# Fitting a helical minibinder to a charged patch on a bacterial isomerase

This site mixes a few hydrophobic side chains on a helix with many charged and amide groups, and a binder has to make up for the water it strips from any polar group it covers. The target is 1-(5-phosphoribosyl)-5-[(5-phosphoribosylamino)methylideneamino] imidazole-4-carboxamide isomerase from Pseudomonadota. All structures and outcomes here are computed predictions, not measurements.

Target: MKLIPVIDMMHNRVVVANSGKRHTYAAADTPLCRSSRPQKVLSALLDLYPFDTLYIADLDAICGSGSNLELIYALHLKYPEIDLWVDNGLTDLGRLCGFARPVIGTESIVSCEQLAHLVASLPSPVLSLDYHGDRFKGPAGLDRQADYWPEDVIVMSLSRVGTSTGPDTTRLQQFLNLQPRLRLYAAGGIRDQQDLQQLRSIGTAGVLLSTALHQGAIDHGVIDRFINA

Starting 76-residue binder: NEEEELSEEEEEEIVKEIIKLLKEVEKALKKKDIDEASKLLDKLKKVIRKLRKVPKYEEFYFMYIKLLAEYVLEDD

This is the structural model for those sequences.
């Protein structure tokens, strides 16, 4: 099972996500890393475990207030071996796709036809199905029309991000029952190795982790067990 | 919103500030003053974005990326 650390970025800094309420996000200062500088946070994550994949949300680009693309590229230059998955709100995709896999967040698209076009034209895209509670954030019905989807799909439970309330295993199971060939990734609310075991047992391909890594609830031994199992 | 057109005087002042900030970032990195370089890079990012739609200044973005790469390398 893939374990993928998450970095959320605003103004060239790592921020701590809280229930999808982006205006409340603060510069990171956690037991894992006392700095919000992205290179320091990434170095701390790599000291915890040599992850081969990193997920980055460029929240300035997603919200239309700026971009962190240049700093993300600088991180790629330092760590070219790490596979970057970047959600930048579909901005500057020509430059992004030169060094990272684009993540298509459903909050950033307007139709299933746009998704089909992006999937056909982008190299190795990843879809993020964005949820706030039971509310799908995206084009009406897209979360039920898997024919449009790429093979790699994140189920992003925004209301659970930073809350330690557990993963939305019910929603994940429903998607895996309907489309068992998808590589599904869980995001939001993941607490500990018990949650990881449950997610592996239902056939989840991977998980996105932030709070549990930063707080030490999921440590090197747990990570190594689930990546290499 | 960036629909506002810059006057020639405003453009000149922005360019002067960018050139000054680029030199200050280089100096801070040479001295390994990473905290100062980080603060100066934050200022530079804000100022250089005022010219993002002016193609003749695209070289400033390239210089900014080069300094960010040095900053990332030196800070770790």
């Amino acid at each position: 099972m893939k374990l993928i650390p998450v970095i959320d970025m605003m103004h060239n800094r790592v921020v701590v996500a809280n229930s999808g309420k982006r205006h409340t996000y603060a510069a990171a200062d956690t037991p894992l890393c006392r700095s919000s500088r992205p290179q320091k946070v990434l170095s701390a994550l790599l000291d915890l475990y040599p992850f081969d994949t990193l997920y980055i949300a460029d929240l300035d680009a997603i919200c239309g207030s700026g971009s962190n693309l240049e700093l993300i590229y600088a991180l790629h230059l330092k760590y070219p071996e790490i596979d970057l998955w970047v959600d930048n709100g579909l901005t500057d995709l020509g430059r992004l796709c030169g060094f990272a896999r684009p993540v298509i967040g459903t909050e950033s698209i307007v139709s299933c036809e746009q998704l089909a076009h992006l999937v056909a034209s982008l190299p190795s895209p990843v879809l993020s199905l964005d949820y706030h509670g039971d509310r799908f954030k995206g084009p009406a019905g897209l979360d039920r029309q898997a024919d449009y989807w790429p093979e790699d799909v994140i189920v992003m439970s925004l209301s659970r991000v930073g809350t330690s309330t557990g993963p939305d295993t019910t929603r994940l199971q429903q998607f895996l029952n309907l489309q068992p060939r998808l590589r599904l990734y869980a995001a939001g609310g993941i607490r500990d190795q018990q949650d990881l075991q449950q997610l592996r047992s239902i056939g989840t391909a991977g998980v996105l982790l932030s709070t549990a890594l930063h707080q030490g609830a999921i440590d090197h031994g747990v990570i190594d067990r689930f990546i290499n199992a | 919103n960036e629909e506002e057109e810059l006057s020639e005087e405003e453009e000149e002042e922005i360019v002067k500030e960018i050139i000054k900030l680029l030199k200050e970032v280089e100096k801070a990195l040479k001295k390994k003053d990473i905290d100062e370089a980080s603060k100066l890079l934050d200022k530079l990012k804000k100022v250089i974005r005022k010219l993002r739609k002016v193609p003749k200044y695209e070289e400033f973005y390239f210089m900014y990326i080069k300094l960010l790469a040095e900053y990332v390398l030196e800070d770790d």

The binder docks through helices 2 and 3 and its C-terminal tail. Every substitution is in the binder, and each mutant is built on and compared with the current lead, the best design so far.

## 1. A to I at position 69

A69, on helix 3, hardly reaches target A74 and L77. The mutant ranks better and becomes the current lead. I69 rests against both residues, probably filling space that alanine leaves open. Binder Y61 also gains hydrogen bonds to target E70 and R95.

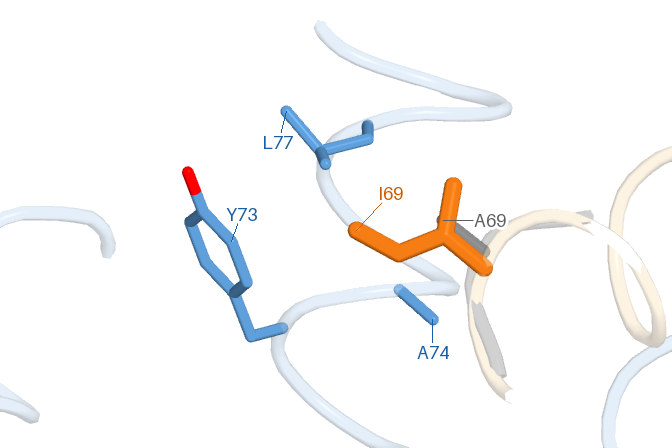
A to I at position 69, with the old side chain gray, the new one orange, and target Y73, A74 and L77 blue. Here and below, any dashes link polar atoms that lie close in one sampled model; the text goes by what most predictions agree on, which may be fewer bonds.

## 2. Y to L at position 64, L to I at position 68

On helix 3, Y64 lies against target E70, and L68 against E70 and L71. Computed binding goes down sharply. Both replacements keep those contacts, but binder D42 loses its salt bridge to target R13, and binder K45 and V72 lose some packing. Neither substitution can be blamed individually.

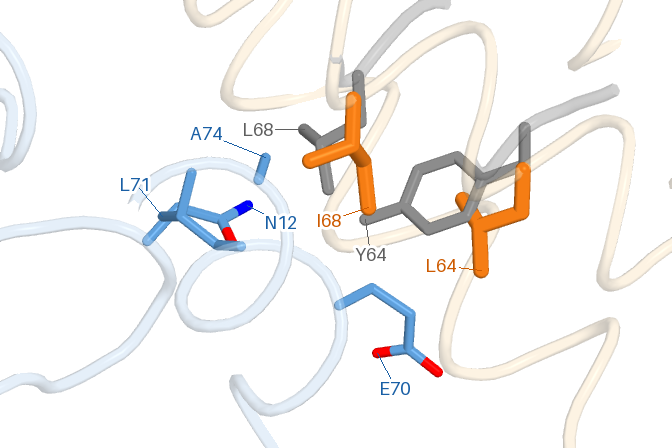
Y to L at position 64 and L to I at position 68, near target E70 and L71.

## 3. Y to S at position 71, D to Q at position 75

Y71, on helix 3, contacts target R37 and hydrogen-bonds to Q39. D75, in the tail, forms a salt bridge with target R37, hydrogen-bonds to Q39 and touches K40. The calculation strongly disfavors the pair. No reliable docking emerges, perhaps because a ring and a charge both disappear from beside R37.

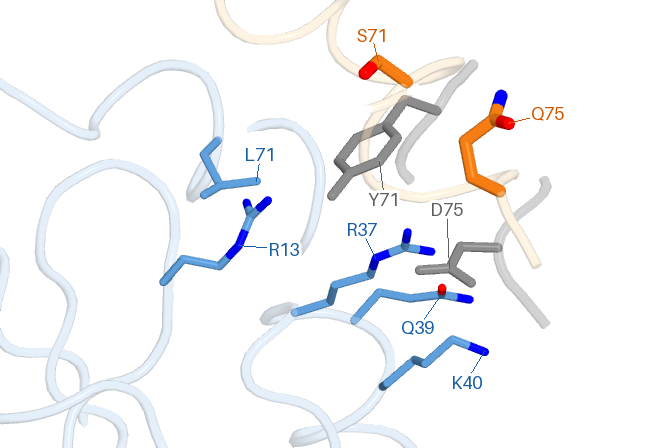
Y to S at position 71 and D to Q at position 75, near target R37, Q39 and K40.

## 4. R to M at position 49, L to F at position 68

R49, on helix 2, grazes target G66 and S67, while L68 sits on target E70 and L71. This mutant ranks far lower, and its placement is uncertain. Phenylalanine may be too bulky here, though losing the arginine could also matter.

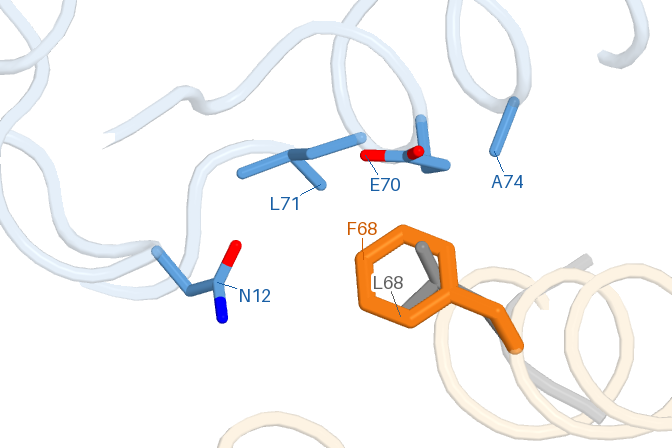
L to F at position 68, near target E70, L71 and A74.

## 5. I to R at position 65

I65, on helix 3, leans on target E70. The result ranks far worse. R65 still touches E70 but brings a positive charge close to target R95, and binder Y61 loses its hydrogen bonds to both. Repulsion is a likely cause.

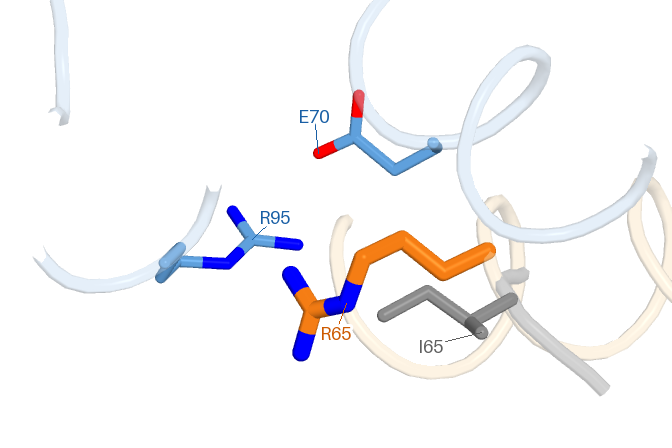
I to R at position 65, with target E70 and R95.

## 6. D to V at position 75

Here D75, the partner of target R37, Q39 and K40, changes alone. Computed binding falls steeply, leaving no dependable model of the complex. Valine offers neither charge nor side-chain hydrogen bonds, which suggests that the carboxylate anchors the tail.

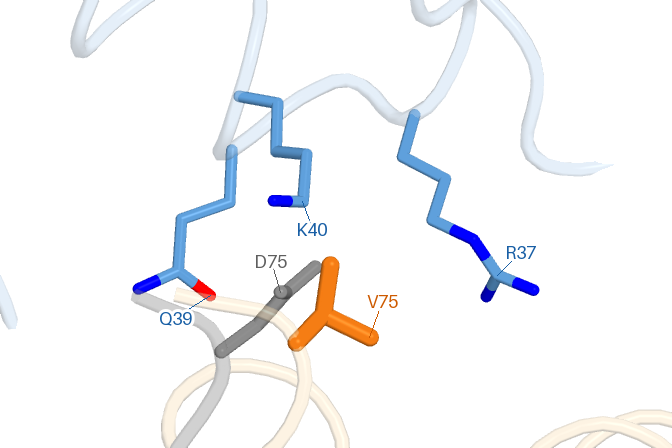
D to V at position 75, with target R37, Q39 and K40.

## 7. Y to F at position 64, D to N at position 75

Y64, against target E70, loses its hydroxyl, and D75, paired with target R37, loses its charge. The mutant is heavily disfavored and cannot be placed reliably. Asparagine nearly matches aspartate in shape, so charge may be what counts, although the missing hydroxyl could contribute.

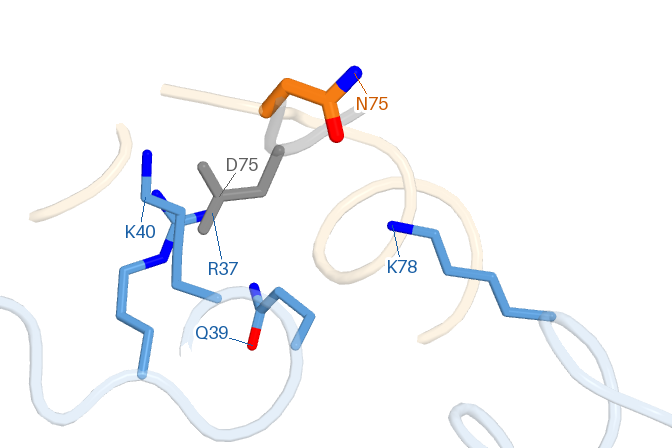
D to N at position 75, with target R37, Q39, K40 and K78.

## 8. K to L at position 45

From helix 2, K45 hydrogen-bonds to target N12, N68 and the backbone of S67. Leucine ranks far lower. It only brushes N12, and the loss probably reflects its lack of a side-chain donor for these loop groups.

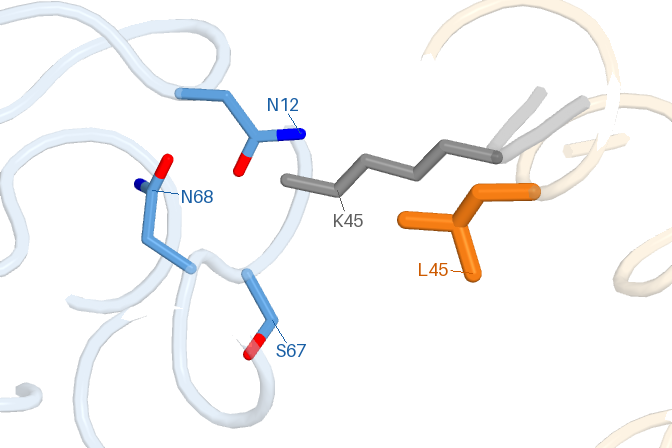
K to L at position 45, with target N12, S67 and N68.

## 9. Y to L at position 61, D to K at position 75

Y61, on helix 3, hydrogen-bonds to target E70 and R95, and D75 pairs with target R37. Computed binding goes far down, with no trustworthy docking. Lysine would plausibly repel target R37 and K40, and leucine cannot make tyrosine's hydrogen bonds.

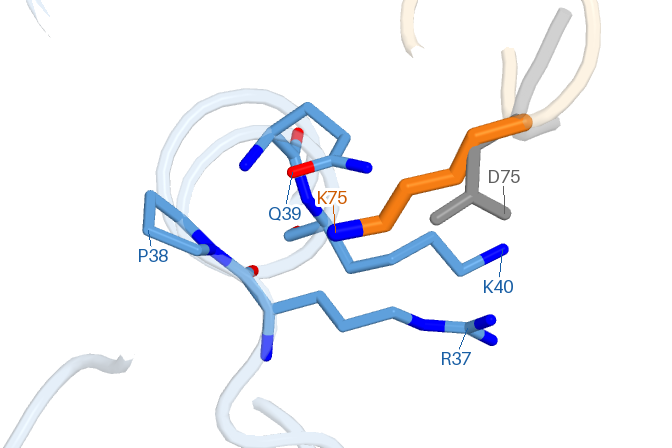
D to K at position 75, laid onto the earlier design's pose, near target R37, Q39 and K40.

## 10. L to E at position 73

L73, late in helix 3, rests on target K78. The calculation favors this mutant, making it the current lead. E73 only skims K78, while binder I34 gains contact with target R37, and binder Y71 with target L71. No salt bridge appears, so the contacts give no clear explanation, though an acid may suit these positive surroundings.

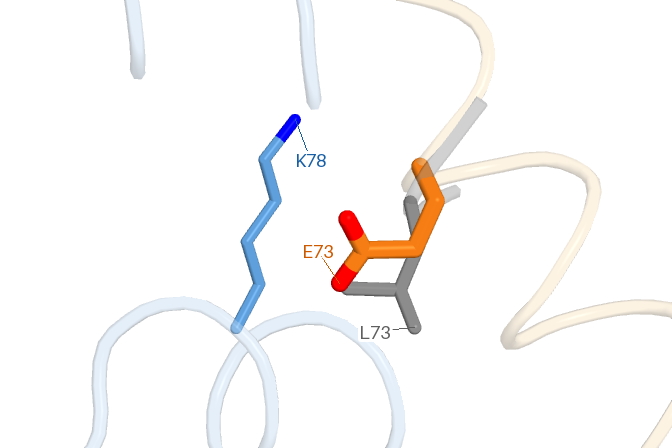
L to E at position 73, with target K78.

## 11. V to T at position 72, E to R at position 73

V72, on helix 3, nestles among target Q39, A74, L75 and K78, and E73 lightly touches K78. Together the substitutions rank much worse. T72 keeps Q39 and a backbone hydrogen bond to K78 but loses the other packing, while R73 grazes K78. Either a hydroxyl in a greasy spot or a positive charge near lysine could be responsible.

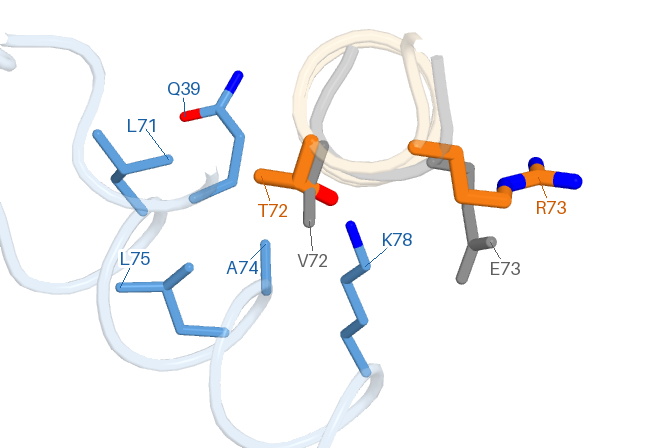
V to T at position 72 and E to R at position 73, near target Q39, A74, L75 and K78.

## 12. K to L at position 45

This substitution recurs with E73 present, where K45 still bonds to target N12, S67 and N68. Again computed binding drops sharply. L45 scarcely meets N12, and a new hydrogen bond from binder R49 to the target's S67 backbone apparently cannot compensate.

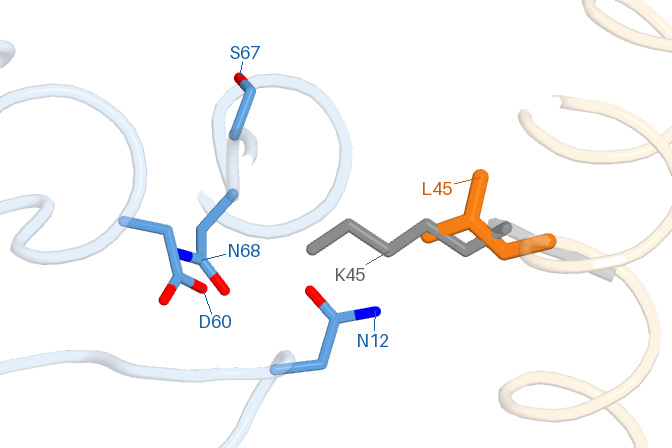
K to L at position 45, with target N12, D60, S67 and N68.

## 13. I to F at position 69

I69 covers target A74 and L77. Phenylalanine ranks lower. The ring contacts L77 and K78 but leaves A74, and binder Y61 loses its hydrogen bond to target E70. Since isoleucine also beats alanine, fit seems to matter more than bulk.

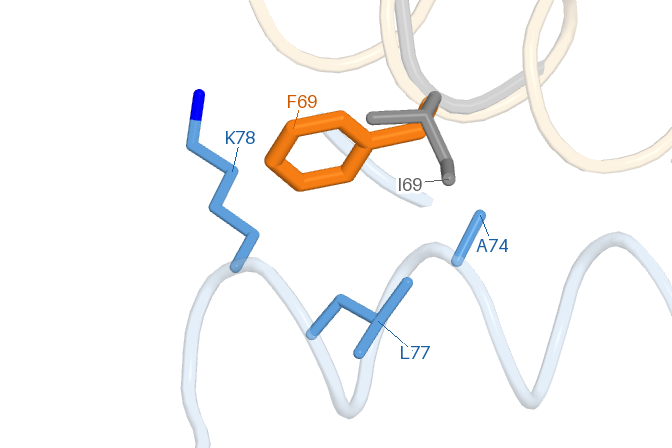
I to F at position 69, with target A74, L77 and K78.

## 14. D to Y at position 42

D42, on helix 2, forms a salt bridge with target R13. The ranking is essentially unchanged, so the current lead keeps aspartate. Y42 lies against target H11 instead, possibly an even trade.

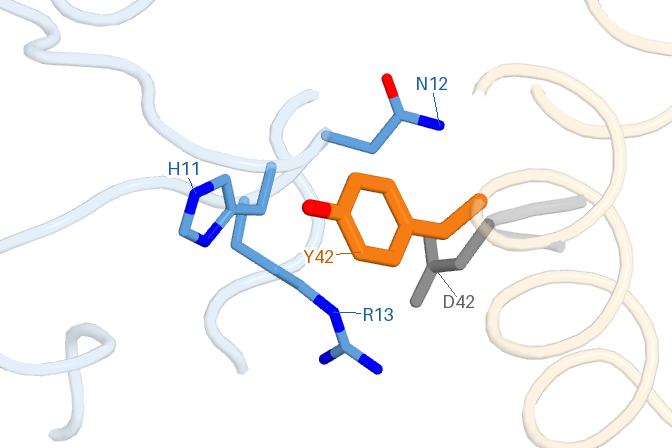
D to Y at position 42, with target H11, N12 and R13.

## 15. I to F at position 34, L to I at position 68

I34, on helix 2, touches target R37, and L68 touches target E70 and L71. The mutant ranks higher, and both substitutions are kept. The new side chains have the same partners. Binder D42 trades target R13 for H11, binder K46 gains a hydrogen bond to H11, and binder Y71 gains one to target Q39. An aromatic face may suit arginine, but neither substitution is tested alone, and I68 also appears in the strongly disfavored mutant 2.

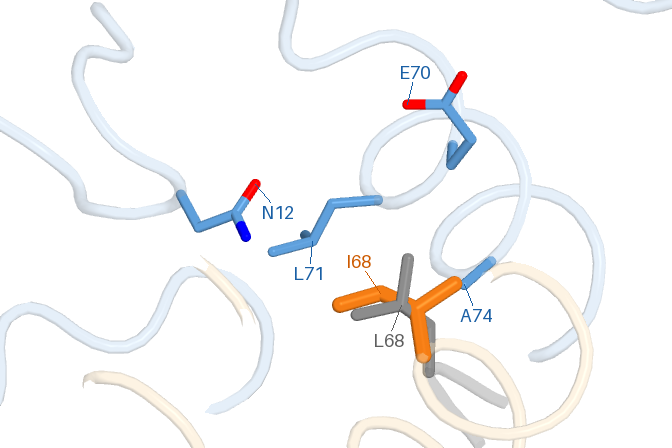
L to I at position 68, near target E70, L71 and A74.

## What this target wants from a binder

The best design is mutant 15, which carries F34, I68, I69 and E73 and ranks far better than the start.

Final sequence: NEEEELSEEEEEEIVKEIIKLLKEVEKALKKKDFDEASKLLDKLKKVIRKLRKVPKYEEFYFMYIKLIIEYVEEDD

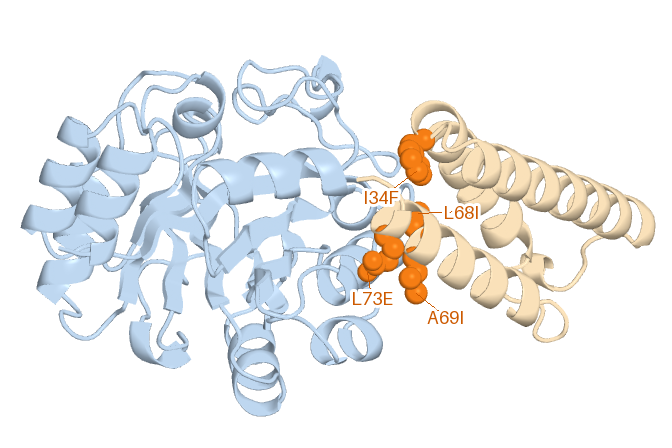
The final complex, with the target pale blue, the binder pale orange and side chains that differ from the start as orange spheres.

The predictions favor two charged anchors on the binder: a lysine at 45, donating hydrogen bonds to target N12, S67 and N68, and an aspartate at 75, facing target R37, Q39 and K40. Between them they favor branched aliphatic side chains at 65, 68, 69 and 72 along the target helix from E70 to K78, with the clearest evidence for isoleucine at 69. Binder Y61 and Y71 add packing and hydrogen bonds, though neither is changed alone. Glutamate is preferred to leucine at 73, and position 42 accepts aspartate or tyrosine.

The calculation disfavors hydrophobic replacements for either anchor, arginine at 65 beside target R95, and phenylalanine at 69. Paired substitutions suggest, less firmly, avoiding phenylalanine at 68, threonine at 72 and positive charge at 73 or 75.